# Nanobody variants against an aromatic ring hydroxylating enzyme

The target, an aromatic ring hydroxylating enzyme (or one domain of it) from the Rhizobium/Agrobacterium group: MPNTSEQTDLIKQVRQQLSMVIDPEIGRSVVDMGLIYRIEADQAGDMYISMTTTTKGCPASTFLKEAIQACAASVAGVKSVEVELTYDPPWNPAMMTP

The starting binder, a 123-residue nanobody: DVQLVESGGGLVQPGGSLRLSCVASGFTISKYAMGWVRQAPGKGLEWVSDILWSGGDNYADSVKGRFAISRDNAKNTLYLQMNRLKPEDTAVYYCARHSGKDVGVGDGDMDIAGQGTQVTVSS

The site centres on the target strand running from Tyr37 to Asp42. Beyond it come the target's loop residue Gln43 and strand residues Asp46 and Tyr48, while a helical stretch contributes Thr4, Gln7, Thr8, Ile11 and Arg15. In the starting complex, the binder's CDR2 sits around target Glu40 and Asp42, and its CDR3 bonds to the strand's backbone and reaches the helix. Numbering is sequential along each chain rather than Kabat or IMGT.

All the structures and binding effects here come from computational prediction, and none from a laboratory measurement. Each round makes a mutation in the best design so far, which I call the parent.

## CDR3 beside the target helix

Round 1 is p.Gly106Asp, and for the binder in complex with the target it is predicted to reduce affinity. Binder Gly106 only grazes target Thr4, and the aspartate variant has no reliable bound pose, so its contacts cannot be read. Glycine takes up little room and allows backbone angles that other residues resist, and either property could matter here.

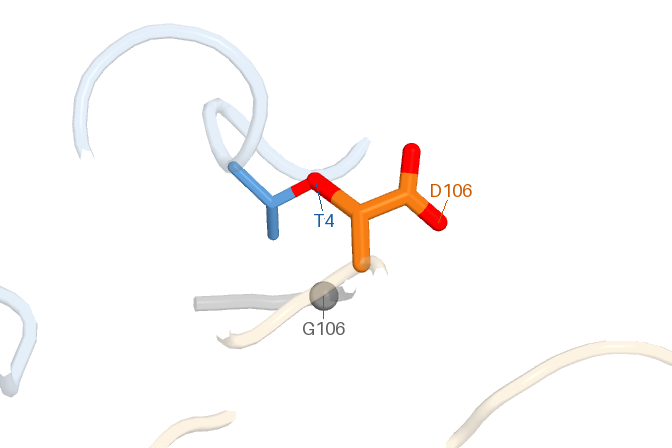
The p.Gly106Asp mutation beside target Thr4, with the old residue in gray, the new side chain in orange and the target in blue. These views use one predicted model apiece and draw its polar contacts as dashes; the discussion ignores those that don't recur across predictions.

Round 2 tries p.Asp102Met. The predicted outcome is a loss of affinity. Binder Asp102 forms a salt bridge with target Arg15, hydrogen bonds to the backbone of target Ile39, and rests against that residue and target Ile11. The methionine variant cannot be placed with confidence. Methionine could suit the isoleucines, but it has neither the charge nor the carboxylate oxygens, which probably explains the loss.

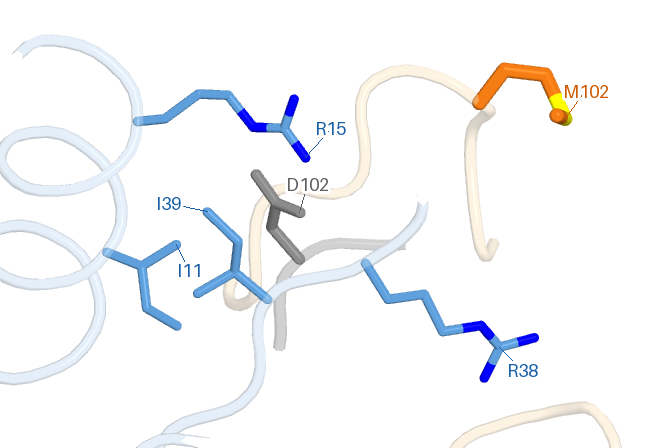
The p.Asp102Met variant laid onto the parent's pose, with target Ile11, Arg15, Arg38 and Ile39.

In round 3, the p.Gly106Tyr substitution reduces predicted affinity for the target. A large ring replaces a residue that had only a glancing contact with target Thr4, and no dependable complex emerges. Since an acid and an aromatic both fall behind, the likelier problem is giving up the glycine, more than the particular chemistry of its replacement.

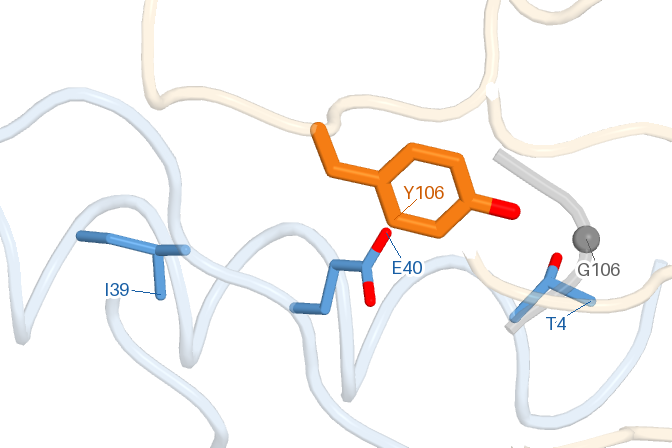
The p.Gly106Tyr variant overlaid on the parent's pose, with target Thr4, Ile39 and Glu40.

Next to the parent, round 4's p.Asp102Val variant is expected to bind worse. Its placement is uncertain, but a valine side chain can neither pair with target Arg15 nor hydrogen bond to target Ile39. Valine is closer to aspartate in size than methionine is, so the two results together suggest that binder position 102 depends on polar chemistry.

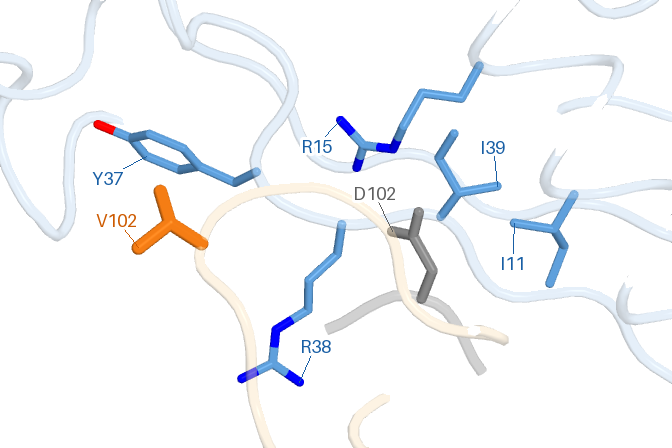
The p.Asp102Val variant in the parent's pose, with target Ile11, Arg15, Tyr37, Arg38 and Ile39.

## Along the strand at target Ile39 and Glu40

Round 5, p.Ser54Tyr, is modelled as an affinity-reducing change. Binder Ser54 hydrogen bonds to target Glu40 through both backbone and side chain, and lies against target Tyr48. The variant finds no convincing pose. Tyrosine also has a hydroxyl, but holds it much farther from the backbone, presumably too far to stand in for serine's.

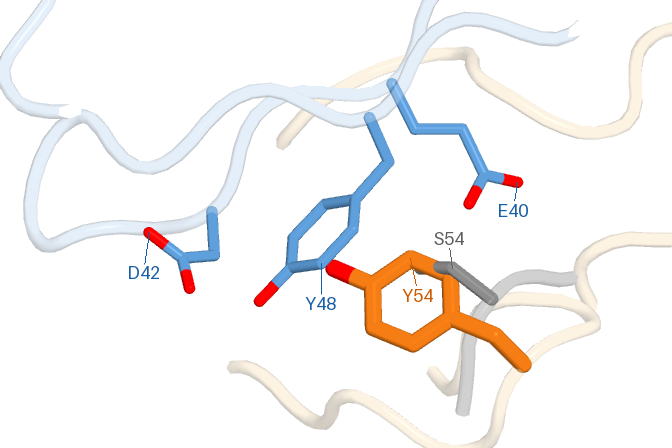
The p.Ser54Tyr variant superimposed on the parent's pose, with target Glu40, Asp42 and Tyr48.

Round 6 brings p.Val103Phe, and the prediction is a loss of affinity. Binder Val103 makes backbone-to-backbone hydrogen bonds with target Ile39 and Ala41, much as neighbouring strands do in a sheet. With phenylalanine the binding mode is unresolved. Beta-branched valine favors an extended backbone, and a bulky ring may keep the main chains from lining up.

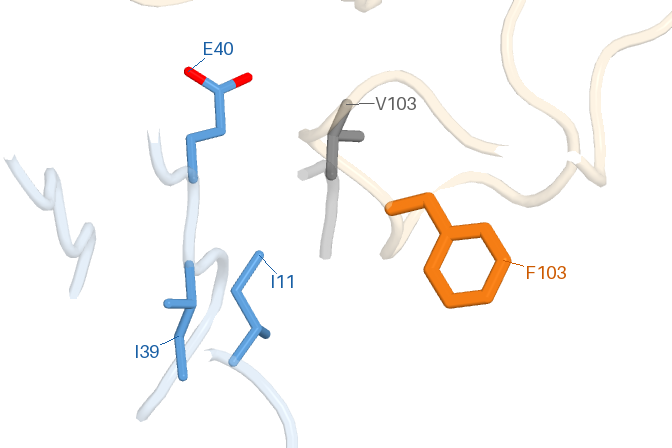
The p.Val103Phe variant laid onto the parent's pose, with target Ile11, Ile39 and Glu40.

In round 7, the p.Trp53Phe substitution is roughly neutral for predicted affinity. Binder Trp53 leans on target Arg38, Glu40 and Ser50. Phenylalanine keeps the Arg38 contact and the backbone hydrogen bond to Glu40, but trades the packing against Glu40 and Ser50 for target Tyr48. Elsewhere, binder Lys31 loses its backbone hydrogen bond to target Arg38. These changes may simply cancel, and the starting design remains the parent.

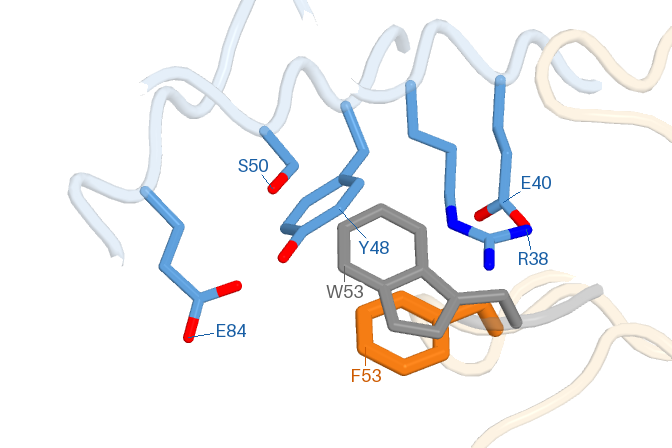
The p.Trp53Phe mutation among target Arg38, Glu40, Tyr48, Ser50 and Glu84.

## Around target Asp42 and Gln43

Compared with the parent, round 8's p.Gly56Leu variant is predicted to bind better. Binder Gly56 has no consistent contact with the target, whereas leucine settles against target Ala41, Asp42 and Asp46. The gain plausibly comes from covering surface that glycine leaves unused, since even acidic residues offer carbon atoms to pack against. Leu56 is carried forward in the new parent.

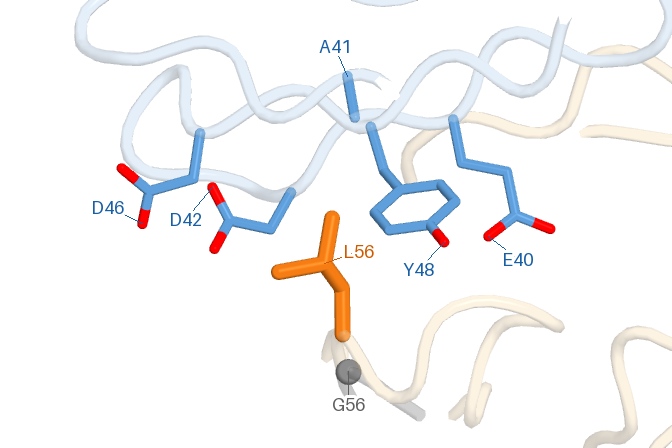
The p.Gly56Leu mutation with target Glu40, Ala41, Asp42, Asp46 and Tyr48.

Round 9, p.Asn58His, is computed to be a strongly affinity-reducing change. In this parent, binder Asn58 hydrogen bonds to the backbone of target Ala41 and Gln43 and nestles against target Asp42 and Gln43. The histidine variant has no trustworthy pose. Backbone partners have little freedom to adjust, so a larger ring with differently spaced polar atoms probably cannot replace the amide.

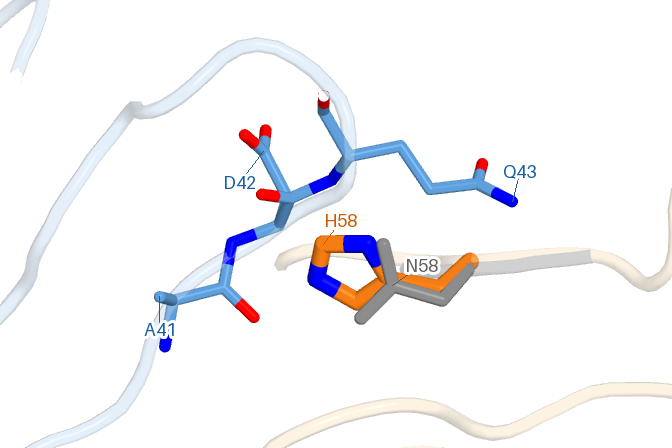
The p.Asn58His variant overlaid on the parent's pose, with target Ala41, Asp42 and Gln43.

Round 10 tries p.Leu56Phe. The predicted outcome is essentially no change in affinity. Phenylalanine retains leucine's contacts with target Ala41, Asp42 and Asp46 and extends to target Glu40, Met47 and Tyr48, while binder Trp53 loses touch with target Ser50. That loss may offset the wider footprint, and touching more of the target need not mean holding it better. Leu56 stays.

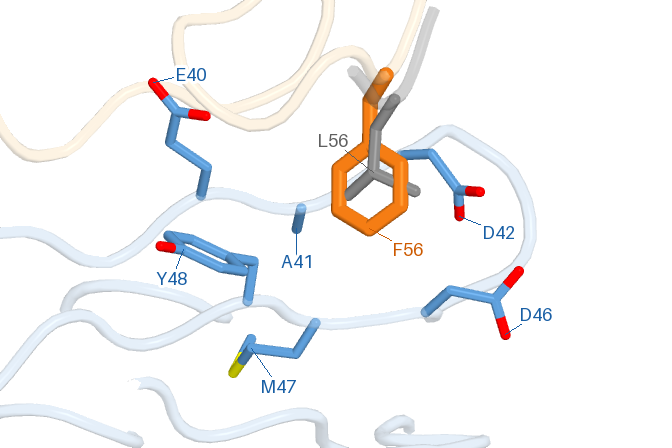
The p.Leu56Phe mutation with target Glu40, Ala41, Asp42, Asp46, Met47 and Tyr48.

## CDR3 between helix and strand

In round 11, the p.Val105Ile substitution sharply reduces predicted affinity. Binder Val105 fits among target Thr4, Gln7, Asp42 and Gln43, with a backbone hydrogen bond to Thr4. Isoleucine adds just one methylene group, yet the complex is no longer well defined. I infer that valine already fills the available space, so even a conservative enlargement is costly.

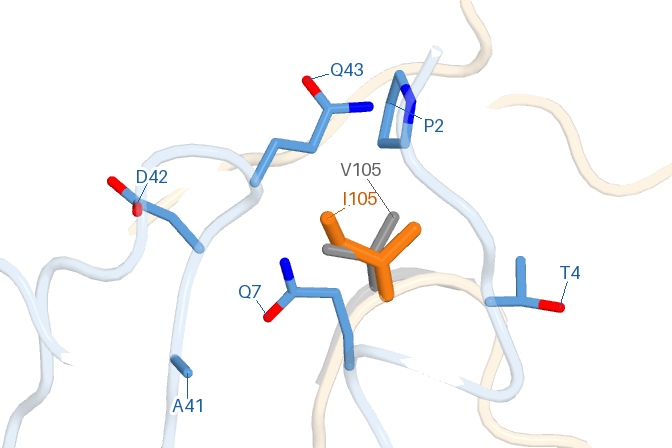
The p.Val105Ile mutation with target Pro2, Thr4, Gln7, Ala41, Asp42 and Gln43.

Set against the parent, round 12's p.Val103His variant is expected to bind far worse. The backbone pairing of binder Val103 with target Ile39 and Ala41 gives way to an uncertain pose. Histidine is more polar than phenylalanine, but both put a ring where a compact, branched side chain was, and both may disturb the pairing for that reason.

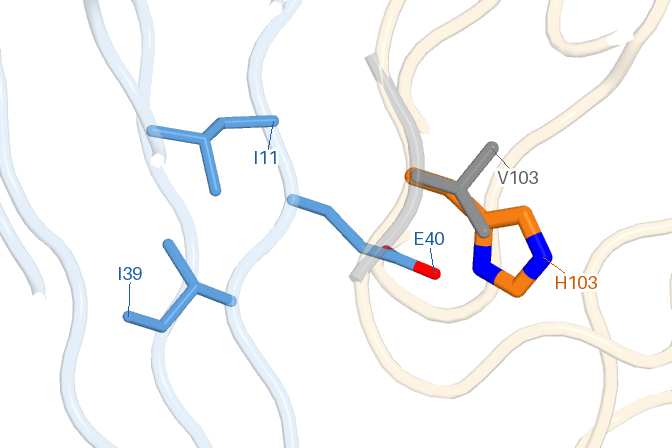
The p.Val103His mutation with target Ile11, Ile39 and Glu40.

## CDR2 facing the target strands

Round 13, p.Leu52Ile, is predicted to be a strongly affinity-reducing change. Binder Leu52 rests on target Glu40, and its isomer leaves the binder without a reliable placement. The volume is the same, which points to shape: branching next to the backbone may crowd the base of the loop or shift its conformation.

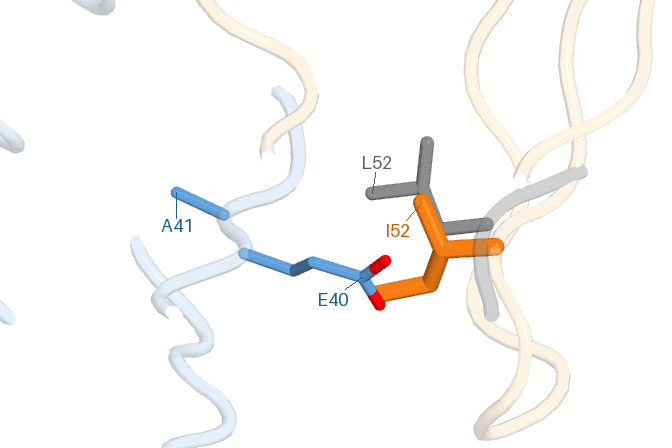
The p.Leu52Ile variant in the parent's pose, with target Glu40 and Ala41.

Round 14 repeats p.Trp53Phe, now on the parent carrying Leu56. The predicted outcome is a large gain of affinity. Here binder Trp53 contacts target Arg38, Glu40, Tyr48 and Ser50. Phenylalanine packs against only Arg38 and Tyr48, both natural partners for an aromatic ring, and preserves the backbone hydrogen bond to Glu40. This time binder Lys31 does not lose its bond to target Arg38.

The parents in rounds 7 and 14 differ only at position 56, so the benefit depends on that neighbour. Perhaps the smaller ring lets the loop settle better once Leu56 is present, though the contacts alone do not explain so large a gain. Phe53 joins Leu56 in the parent.

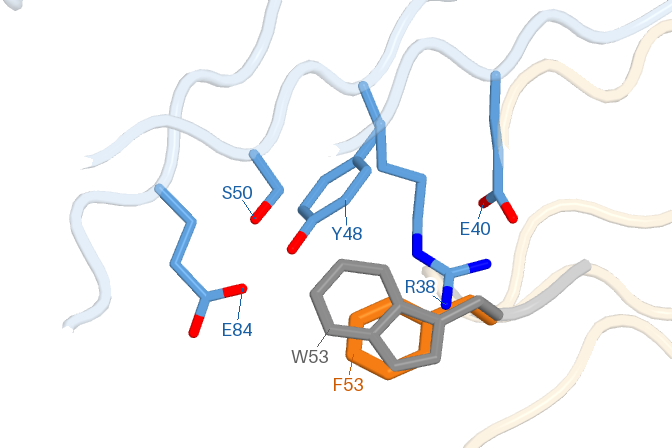
The p.Trp53Phe mutation in the Leu56 background, with target Arg38, Glu40, Tyr48, Ser50 and Glu84.

In round 15, the p.Leu52Phe substitution greatly reduces modelled affinity. Leucine's contact with target Glu40 is again replaced by a complex too uncertain to interpret. Taken with the isoleucine result, this suggests that hydrophobicity is not enough at binder position 52, and that a rigid ring is too bulky for it.

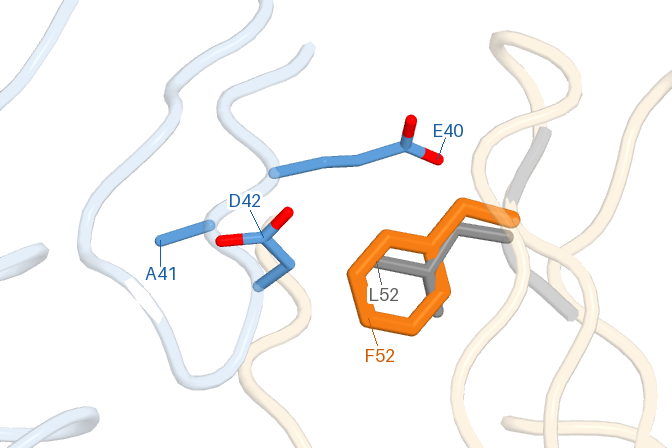
The p.Leu52Phe mutation with target Glu40, Ala41 and Asp42.

Next to the parent, round 16's p.Asp57Thr variant is predicted to bind better. Both residues merely brush target Asp42, so direct contacts do not account for it. One possibility is that removing a negative charge eases repulsion from the target's acidic patch of Glu40, Asp42 and Asp46. Threonine might also steady the binder's local backbone. Thr57 is carried forward with Phe53 and Leu56.

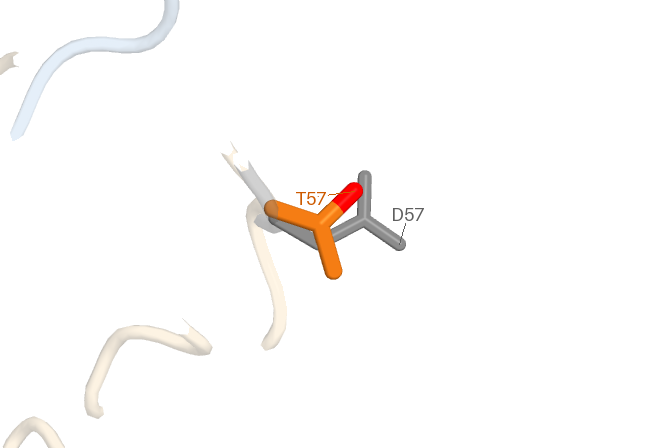
The p.Asp57Thr mutation, with no target residue near enough to be drawn.

## CDR3 and CDR2 near target Glu40

Round 17, p.Val103Ser, is computed to be a strongly affinity-reducing change. Serine keeps the backbone pairing with target Ile39 and touches target Glu40, but the pairing with target Ala41 is gone. Farther along CDR3, binder Asp107 loses both its hydrogen bond and its packing with target Thr8. Excess bulk cannot be the whole story at position 103, since a small residue suffers as well as the rings. Valine's shape and strand preference probably help position the whole loop.

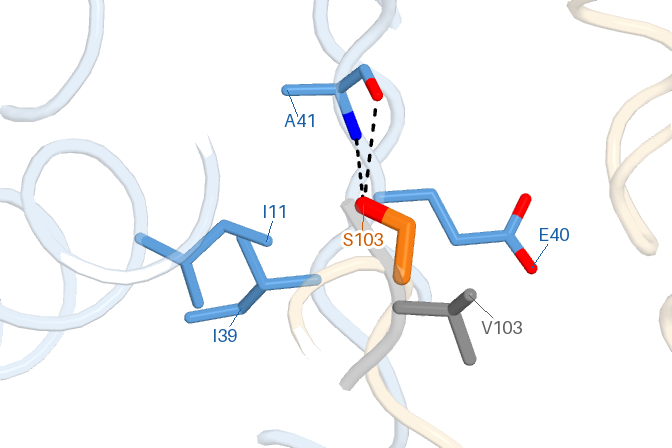
The p.Val103Ser mutation with target Ile11, Ile39, Glu40 and Ala41.

Round 18 tries p.Leu52Ala, and the predicted outcome is a loss of affinity. Alanine still touches target Glu40, as leucine does, but binder Asp107 no longer rests against target Thr8. The shorter side chain may leave a gap that alters how the binder sits. With smaller, larger and differently branched replacements all behind it, leucine appears to supply a specific fit, and it stays.

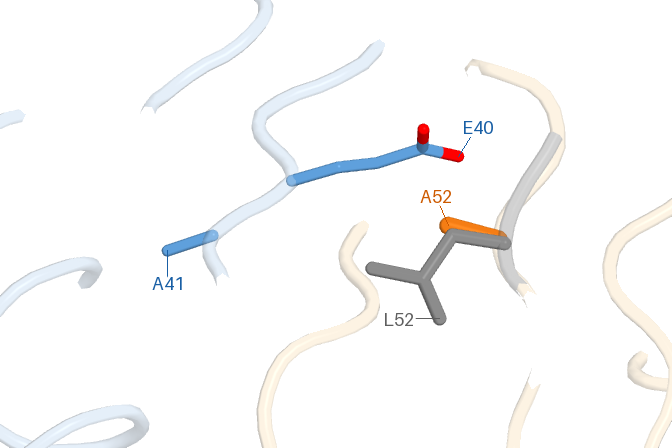
The p.Leu52Ala mutation with target Glu40 and Ala41.

## The whole interface

The best design in the series is p.Trp53Phe + p.Gly56Leu + p.Asp57Thr. It is predicted to bind far better than the start, and its interface is modelled with confidence.

Its sequence: DVQLVESGGGLVQPGGSLRLSCVASGFTISKYAMGWVRQAPGKGLEWVSDILFSGLTNYADSVKGRFAISRDNAKNTLYLQMNRLKPEDTAVYYCARHSGKDVGVGDGDMDIAGQGTQVTVSS

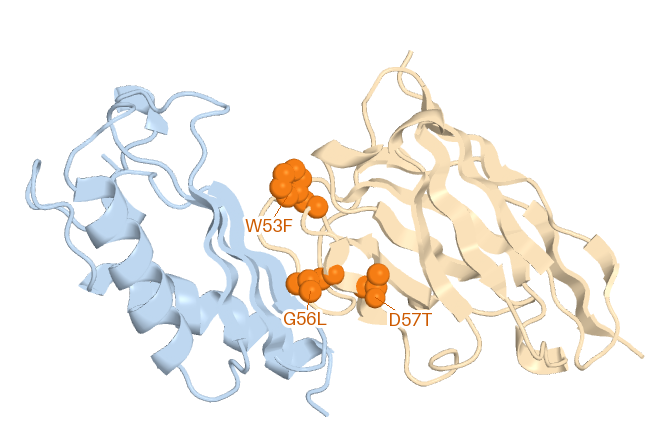
The whole final complex, with the target in pale blue, the binder in pale orange and the side chains of p.Trp53Phe + p.Gly56Leu + p.Asp57Thr as orange spheres.

The predictions favor a binder that hydrogen bonds to the target's backbone from Ile39 to Gln43, with closely fitted side chains around those bonds. In CDR3, that means a carboxylate at 102 for target Arg15 and Ile39, valine at 103 to support the strand pairing, compact valine at 105 and glycine at 106.

In and around CDR2, they favor leucine at 52, a short hydroxyl side chain at 54 for target Glu40, and asparagine at 58 for the backbone of target Ala41 and Gln43. Binder position 56 benefits from a hydrophobic side chain, with leucine and phenylalanine about equal. With Leu56 present, phenylalanine is preferred to tryptophan at 53, against target Arg38 and Tyr48, and neutral threonine is preferred to aspartate at 57.

On the binder, the predictions argue against hydrophobic replacements for Asp102, rings at 52, 54, 58, 103 or 106, an acid at 106, and trimming Leu52 or Val103. Even isoleucine in place of Leu52 or Val105 carries a large predicted cost, so at those positions the target seems to want an exact shape.